# Side-chain replacements in a minibinder for an NTF2 family protein

The target was a nuclear transport factor 2 (NTF2) family protein from Pleioneaceae, or possibly one domain of it: MNKLFKTLQVVGVILLINSNMIAKAQAACDDPAAAVMRIMNCIENENAFCAASGYASNFAKYHNTLDTDTNRPGYFFWLGAFLFIDFELEFDHVVNVAENQVSMRYIETVTFNDGEVFTQYEHALVTVNNSCRMEMWDQYGDNKEQQDVDDKAATLFPF

The starting binder had 80 residues: SDLEEKLDHLEAFYDILMIFENEFSKLIEEYKKIEDDPEAREILKDLQGKFEKIQKQLKLAKEEIDKVKEEIKEEEEEEQ

Modelled complex:
């Protein structure tokens, strides 16, 4: 099992902030794809703080339909942890496919400080709320490729 | 408002970065006690580099939080 993932879950439980989205009568997000890409550019530029502002407090992440048990403290912890890796995204398609919904296909390349490189080919269906903040990221990709990256990321903390 | 929601997210992320700072600080203190071990010295160097990145992000976060708080105050004054 992923030690970093378990560590993030423990920290997340301690900082449990149940901020339910207070729904306001607002028009749908004007350009969901642009909103998602703004966040991805923040991540690529190692500006974790600008990326964090683009997440909804009820954000949930799925991998091949499995809930990753990621709540806001959890995904913010992961976002902070990515400051320690070289993260590159190459998008093939980023397309608005429904109200507040984006389909994207991309190549993710992660390079760790010891020079080890991981490449993942993934598709994601992303839902934003009416404020254009991401509330769901449903990712499809190879489970072993994801596990290998997760296992390596767990070594970012030598404890 | 959008600014208030932004502030909520920024403050939540700031809290997470503070946890990172605290945990790395504790680890750095522990590894300094055994820094004559070459392996411990390499780990300490890595921890210190990560700690510096977190501190940089905390500074940027505080500046942005302060800016958003000022923008909220300005919006409230304009609504009067």
């Amino acid at each position: 099992m992923n030690k970093l993932f378990k560590t993030l879950q423990v920290v997340g439980v301690i900082l449990l902030i149940n901020s339910n989205m207070i729904a306001k009568a607002q028009a749908a997000c004007d350009d969901p794809a642009a909103a998602v890409m703004r966040i991805m550019n923040c991540i690529e530029n190692e500006n974790a703080f600008c990326a964090a502002s683009g997440y909804a407090s009820n954000f949930a992440k799925y991998h091949n339909t499995l809930d990753t048990d990621t709540n806001r403290p959890g995904y913010f912890f992961w976002l902070g942890a990515f400051l320690f890796i070289d993260f590159e995204l190459e998008f093939d398609h980023v397309v608005n496919v429904a109200e507040n919904q984006v389909s994207m296909r991309y190549i993710e390349t992660v390079t760790f400080n010891d020079g080890e490189v991981f490449t993942q080919y993934e598709h994601a269906l992303v839902t934003v709320n009416n404020s254009c903040r991401m509330e769901m990221w449903d990712q499809y990709g190879d489970n072993k490729e994801q596990q290998d990256v997760d296992d390596k990321a767990a070594t970012l903390f030598p404890f | 408002s959008d600014l208030e929601e932004k502030l909520d997210h920024l403050e939540a992320f700031y809290d997470i970065l503070m946890i990172f700072e605290n945990e790395f600080s504790k680890l750095i203190e522990e590894y300094k006690k055994i820094e004559d071990d070459p392996e411990a010295r390499e780990i300490l160097k890595d921890l210190q580099g990560k700690f510096e990145k977190i501190q940089k992000q905390l500074k940027l976060a505080k500046e942005e939080i302060d800016k958003v708080k000022e923008e909220i105050k300005e919006e409230e004054e304009e609504e009067q």

The target site was a largely nonpolar helical surface including F49, F76, F77, L83 and F84, flanked by R72 and R133 and by the terminal loop F157–F159. The binder's first helix lay along it, with F13 in the middle, while the second reached target F49, L83 and F84.

All structures and binding effects described here were computed, not measured. Each trial made replacements in the running best binder and was compared with it.

## Trial 1: F20I/K50R

F20I/K50R lowered predicted affinity. Binder F20 had rested against target F77 and G80, while binder K50 had lain on target F84 and hydrogen-bonded to the L156 backbone. The variant could not be placed reliably, so its contacts offered no explanation.

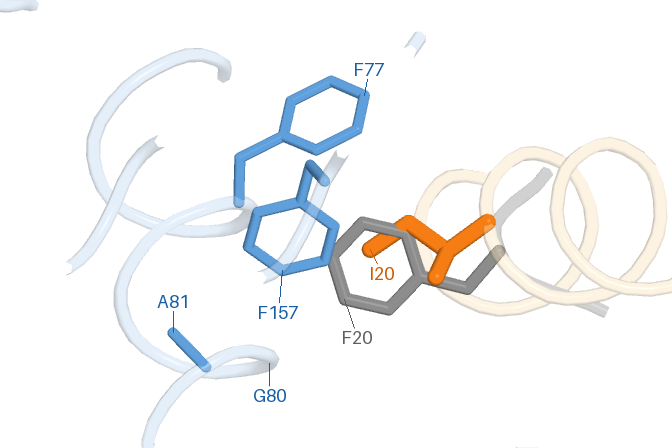
F20I is shown near target F77, G80 and F157, with the old side chain gray, the new one orange and target residues blue. Each close-up shows one of several predicted models, with close polar atoms joined by dashes; a bond that most other predictions lack is treated as absent in the text.

## Trial 2: K6F/K50F

With K6F/K50F, predicted affinity was lower. Binder K6 had only grazed target S53 and R133. At binder position 50, phenylalanine lacked lysine's hydrogen-bonding amine, a possible cost, but the pose was too uncertain to tell.

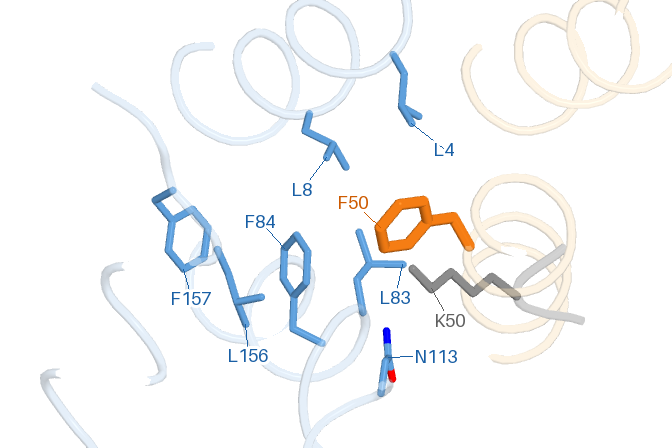
K50F is shown near target L83, F84 and L156.

## Trial 3: F20I/A61G

F20I/A61G gave much higher predicted affinity and became the running best. Binder I20 kept the contact with target F77 and traded G80 for F157 and F159. Binder A61 had pressed against target F49; glycine hardly reached it, and binder Y14 now met that ring. The smaller side chains may have let the helices settle differently. Since F20I also appeared in trial 1, its partner evidently mattered.

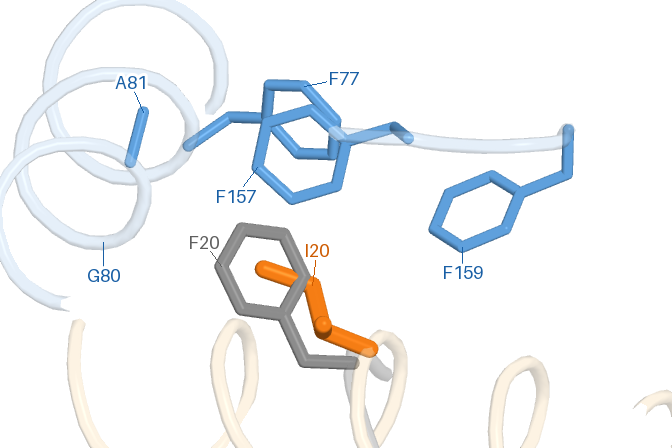
F20I is shown with target F77, G80, F157 and F159.

## Trial 4: A12L/Q57K

Predicted affinity was much lower after A12L/Q57K. Binder A12 had contacted target R72 and F76. Binder Q57 had touched target L83 and hydrogen-bonded to the backbone of E46 and A48, an arrangement lysine might not reproduce. No dependable pose emerged to test that idea.

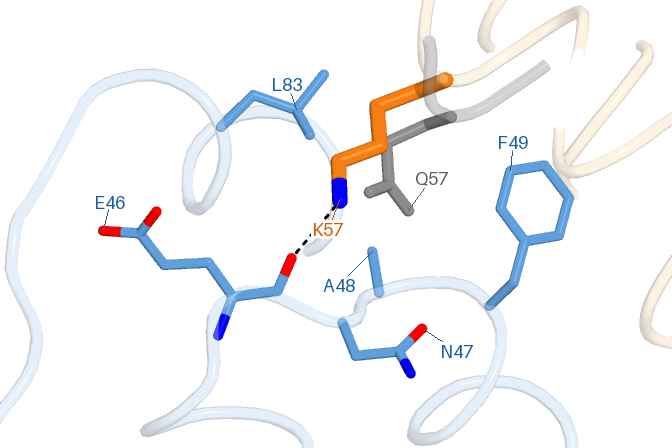
Q57K is shown near target E46, A48 and L83.

## Trial 5: E5K/F13M

E5K/F13M left predicted affinity about the same. Binder K5 lost glutamate's salt bridge to target R133, and binder D2 also let go of that arginine. Binder M13 kept phenylalanine's contacts with target A48, F49, A52, F76 and L79, missing only G80. A flexible nonpolar chain apparently could fill this pocket, and the R133 pairings seemed dispensable.

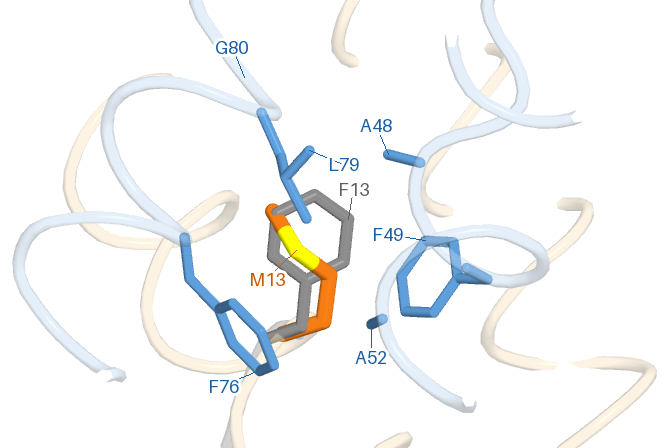
F13M is shown among target A48, F49, A52, F76, L79 and G80.

## Trial 6: A12K/F13Q

For A12K/F13Q, predicted affinity was far lower. Binder K12 put a positive charge at a position facing target R72, and binder Q13 put an amide at one facing the nonpolar pocket. Repulsion or the cost of stripping water from the amide could have been responsible, though the modelled placement was unreliable.

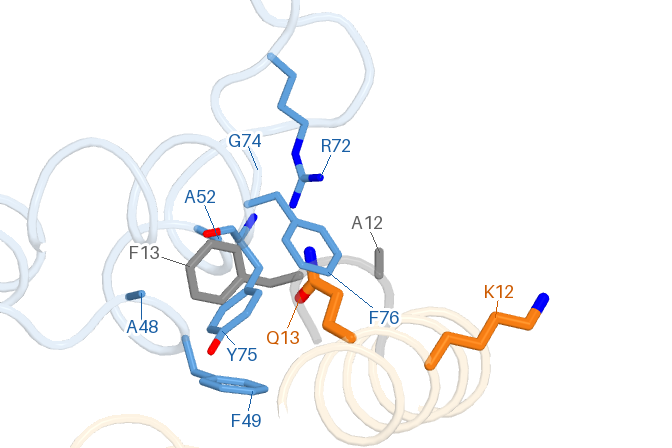
A12K/F13Q is shown near target F49, A52, R72 and F76.

## Trial 7: K50M/Q57F

K50M/Q57F sharply lowered predicted affinity. Binder K50 and Q57 had both combined nonpolar contact with hydrogen bonding to the target backbone. Neither new side chain could donate such bonds, but without a trustworthy pose the cause stayed open.

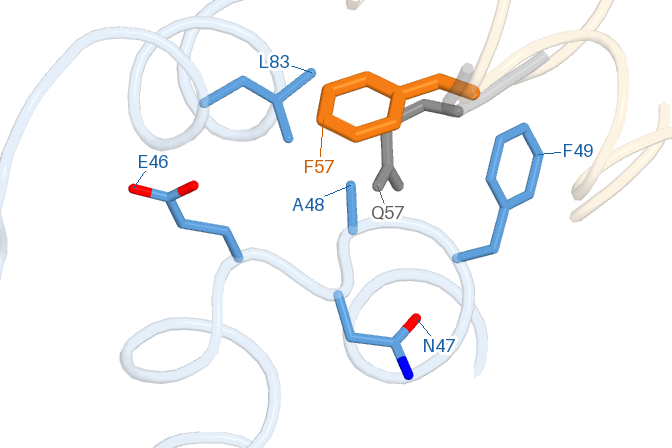
Q57F, laid onto the earlier design's pose, is shown near target E46, A48 and L83.

## Trial 8: H9A/A12L

Predicted affinity was higher with H9A/A12L, which was carried forward. Binder H9 had hydrogen-bonded to target R72 and the Y55 backbone, whereas alanine only brushed the surface. Binder L12 added target P73 to its contacts with R72 and F76, and binder L10 reached target S53. Removing histidine may have allowed a closer fit that outweighed its hydrogen bonds. This tolerance of L12 also cast suspicion on Q57K in trial 4.

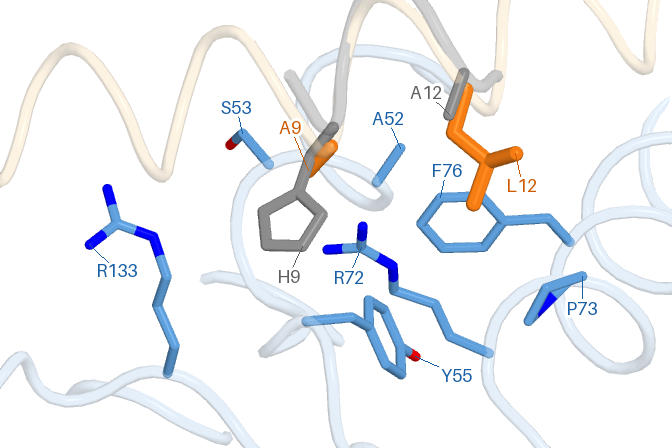
H9A/A12L is shown with target S53, Y55, R72, P73 and F76.

## Trial 9: L47Y/Q57H

L47Y/Q57H raised predicted affinity, and both replacements were kept. Binder L47 had scarcely reached target P158, but tyrosine lay against it, as aromatic rings often do with proline. Binder H57 preserved the contact with target L83, while binder F24 lost target F84. The proline contact was a plausible source of the gain, though it was not tested alone.

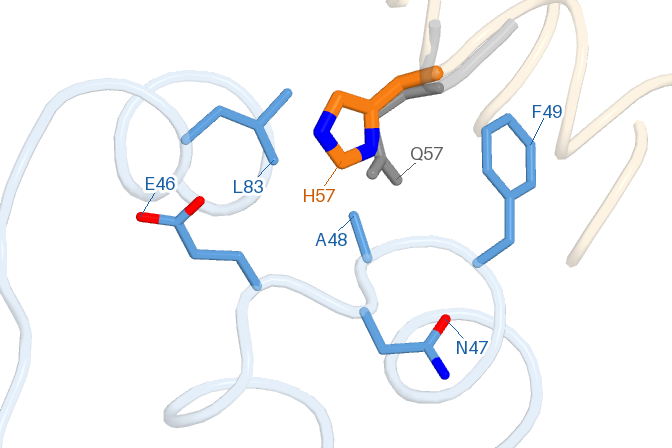
Q57H is shown near target E46, A48, F49 and L83.

## Trial 10: A9T/F13Y

A9T/F13Y made predicted affinity much lower. Binder T9 gained a hydrogen bond to target R72, and binder Y13 kept the pocket contacts while bonding to the backbone of target L79 and G80. However, binder D8 and L12 both lost target R72. The new bonds may not have repaid crowding at position 9 or burial of a hydroxyl at position 13.

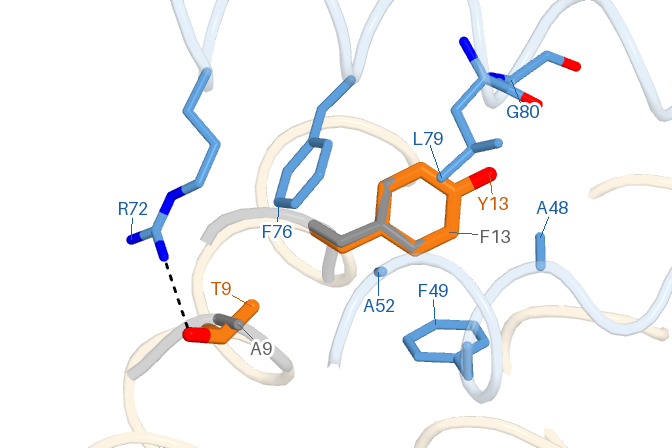
A9T/F13Y is shown with target F49, R72, F76, L79 and G80.

## Trial 11: D2P/L12A

Predicted affinity was essentially unchanged by D2P/L12A. Binder P2 gave up aspartate's salt bridge and backbone hydrogen bond with target R133, and binder A12 retained only target F76. Leucine thus looked optional, suggesting that H9A had mattered more in trial 8.

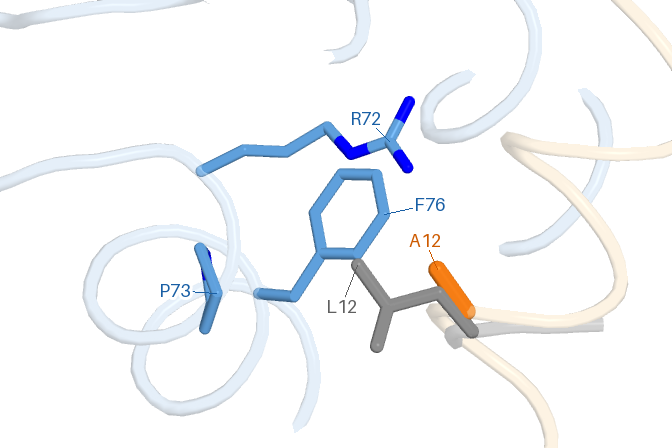
L12A is shown beside target R72, P73 and F76.

## Trial 12: L12F/I72V

L12F/I72V also yielded similar predicted affinity. Binder F12 touched target P73 and F76 but no longer R72, and neither side chain at binder position 72 steadily contacted the target. Position 12 appeared to accept nonpolar residues of quite different sizes.

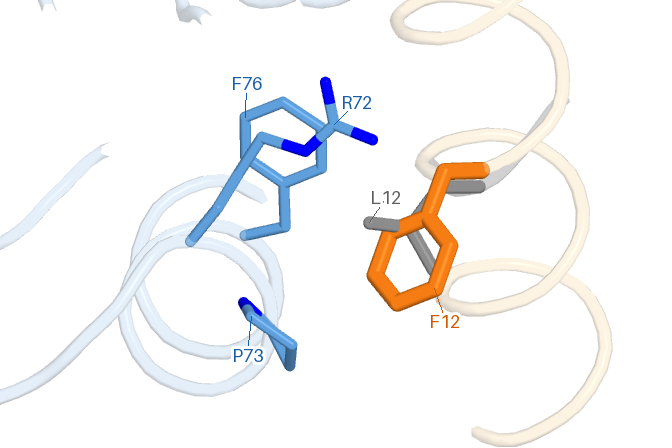
L12F is shown beside target R72, P73 and F76.

## Trial 13: A9V/I16F

A9V/I16F brought a large drop in predicted affinity. Binder V9 lost alanine's contact with target S53 and only skimmed its surroundings. Binder F16 held target F76 and F77 but lost P73. Valine, like threonine, branches close to the backbone and may have fitted poorly, although the larger ring at position 16 could also have been responsible.

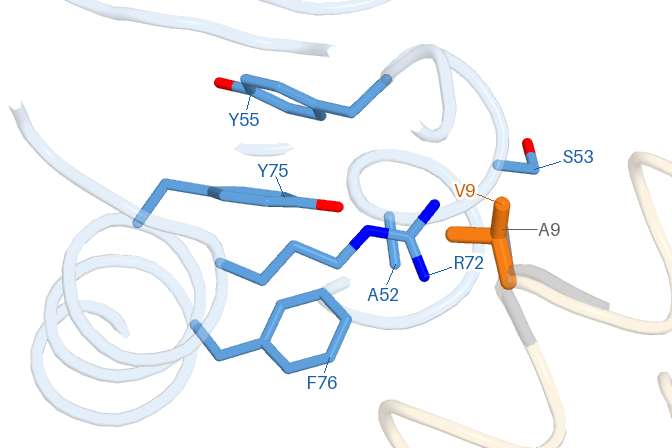
A9V, with the old binder laid onto the new pose, is shown near target A52, S53, Y55 and F76.

## Trial 14: K6F/F24W

After K6F/F24W, predicted affinity was far lower. Binder K6 had rested on target S53, and binder F24 on target F157, P158 and F159. The binder shifted, leaving neither new ring in steady contact. Either might have been too bulky, and K6F had also accompanied the decline in trial 2.

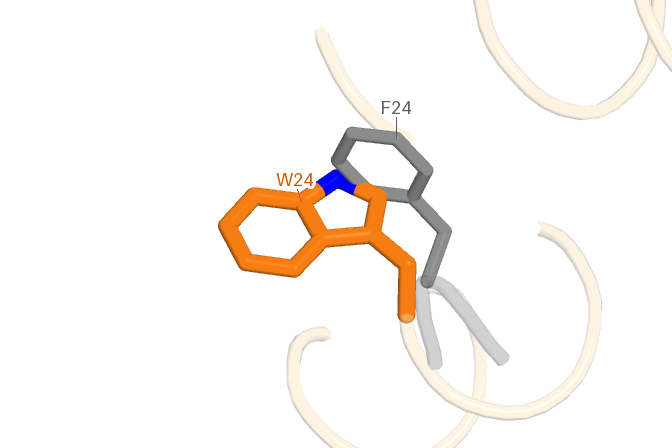
F24W is shown with the old binder laid onto the new pose and no target residue close enough to draw.

## Trial 15: Y47I/K50I

Y47I/K50I resulted in lower predicted affinity. Binder I47 did not hold target P158, and binder I50 kept target F84 but lost the hydrogen bond to the L156 backbone. Binder I20 also lost target F157, so a looser grip on the terminal loop was a likely explanation.

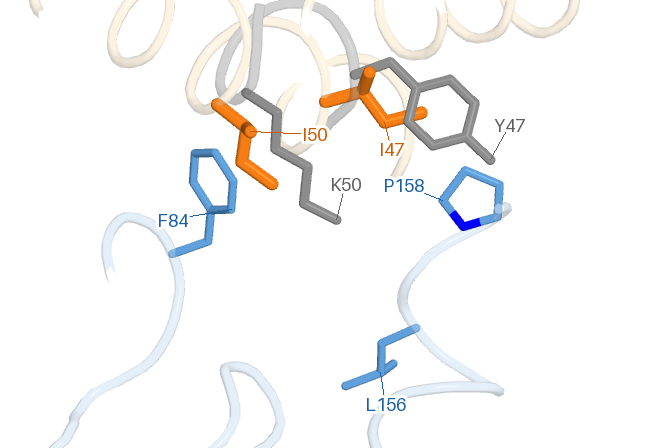
Y47I/K50I is shown with target F84, L156 and P158.

## Trial 16: I20Q/E77A

I20Q/E77A made little difference to predicted affinity. Binder Q20 maintained contact with target F77, F157 and F159 and added a hydrogen bond to the F77 backbone, perhaps offsetting its polarity. Binder position 77 had no steady target contact before or after.

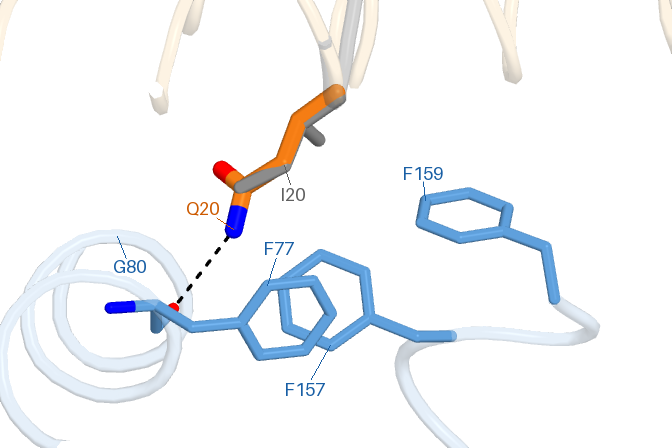
I20Q is shown with target F77, G80, F157 and F159.

## What this target wants from a binder

The overall best came from trial 9. It carried H9A/A12L/F20I/L47Y/Q57H/A61G, and its predicted affinity was much higher than the starting binder's.

Its sequence was: SDLEEKLDALELFYDILMIIENEFSKLIEEYKKIEDDPEAREILKDYQGKFEKIQKHLKLGKEEIDKVKEEIKEEEEEEQ

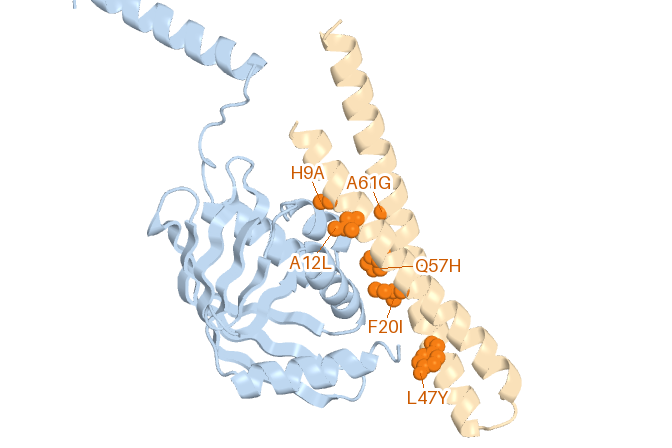
The whole final complex is shown with the target pale blue, the binder pale orange and side chains that differ from the start as orange spheres.

Because replacements came in pairs, preferences at single positions remain inferences. The predictions favored a nonpolar core, with phenylalanine or methionine at binder position 13 between target F49, F76 and L79, supported by binder I16 and a small alanine at position 9.

At the target's terminal loop, they favored isoleucine or glutamine at binder position 20, along with F24, Y47 and K50. The lysine offered both a nonpolar stem for target F84 and an amine for the backbone, and every variant replacing it had lower predicted affinity. Binder H57 beside target L83 and the minimal G61 also belonged to favorable pairs. Binder position 12 accepted alanine, leucine or phenylalanine, and the salt bridges to target R133 appeared optional.

The predictions disfavored variants with threonine or valine at binder position 9, lysine at 12, glutamine or tyrosine at 13, larger rings at 6, 16 or 24, and lysine or phenylalanine at 57. Overall, a close nonpolar fit appeared to count for more than added hydrogen bonds.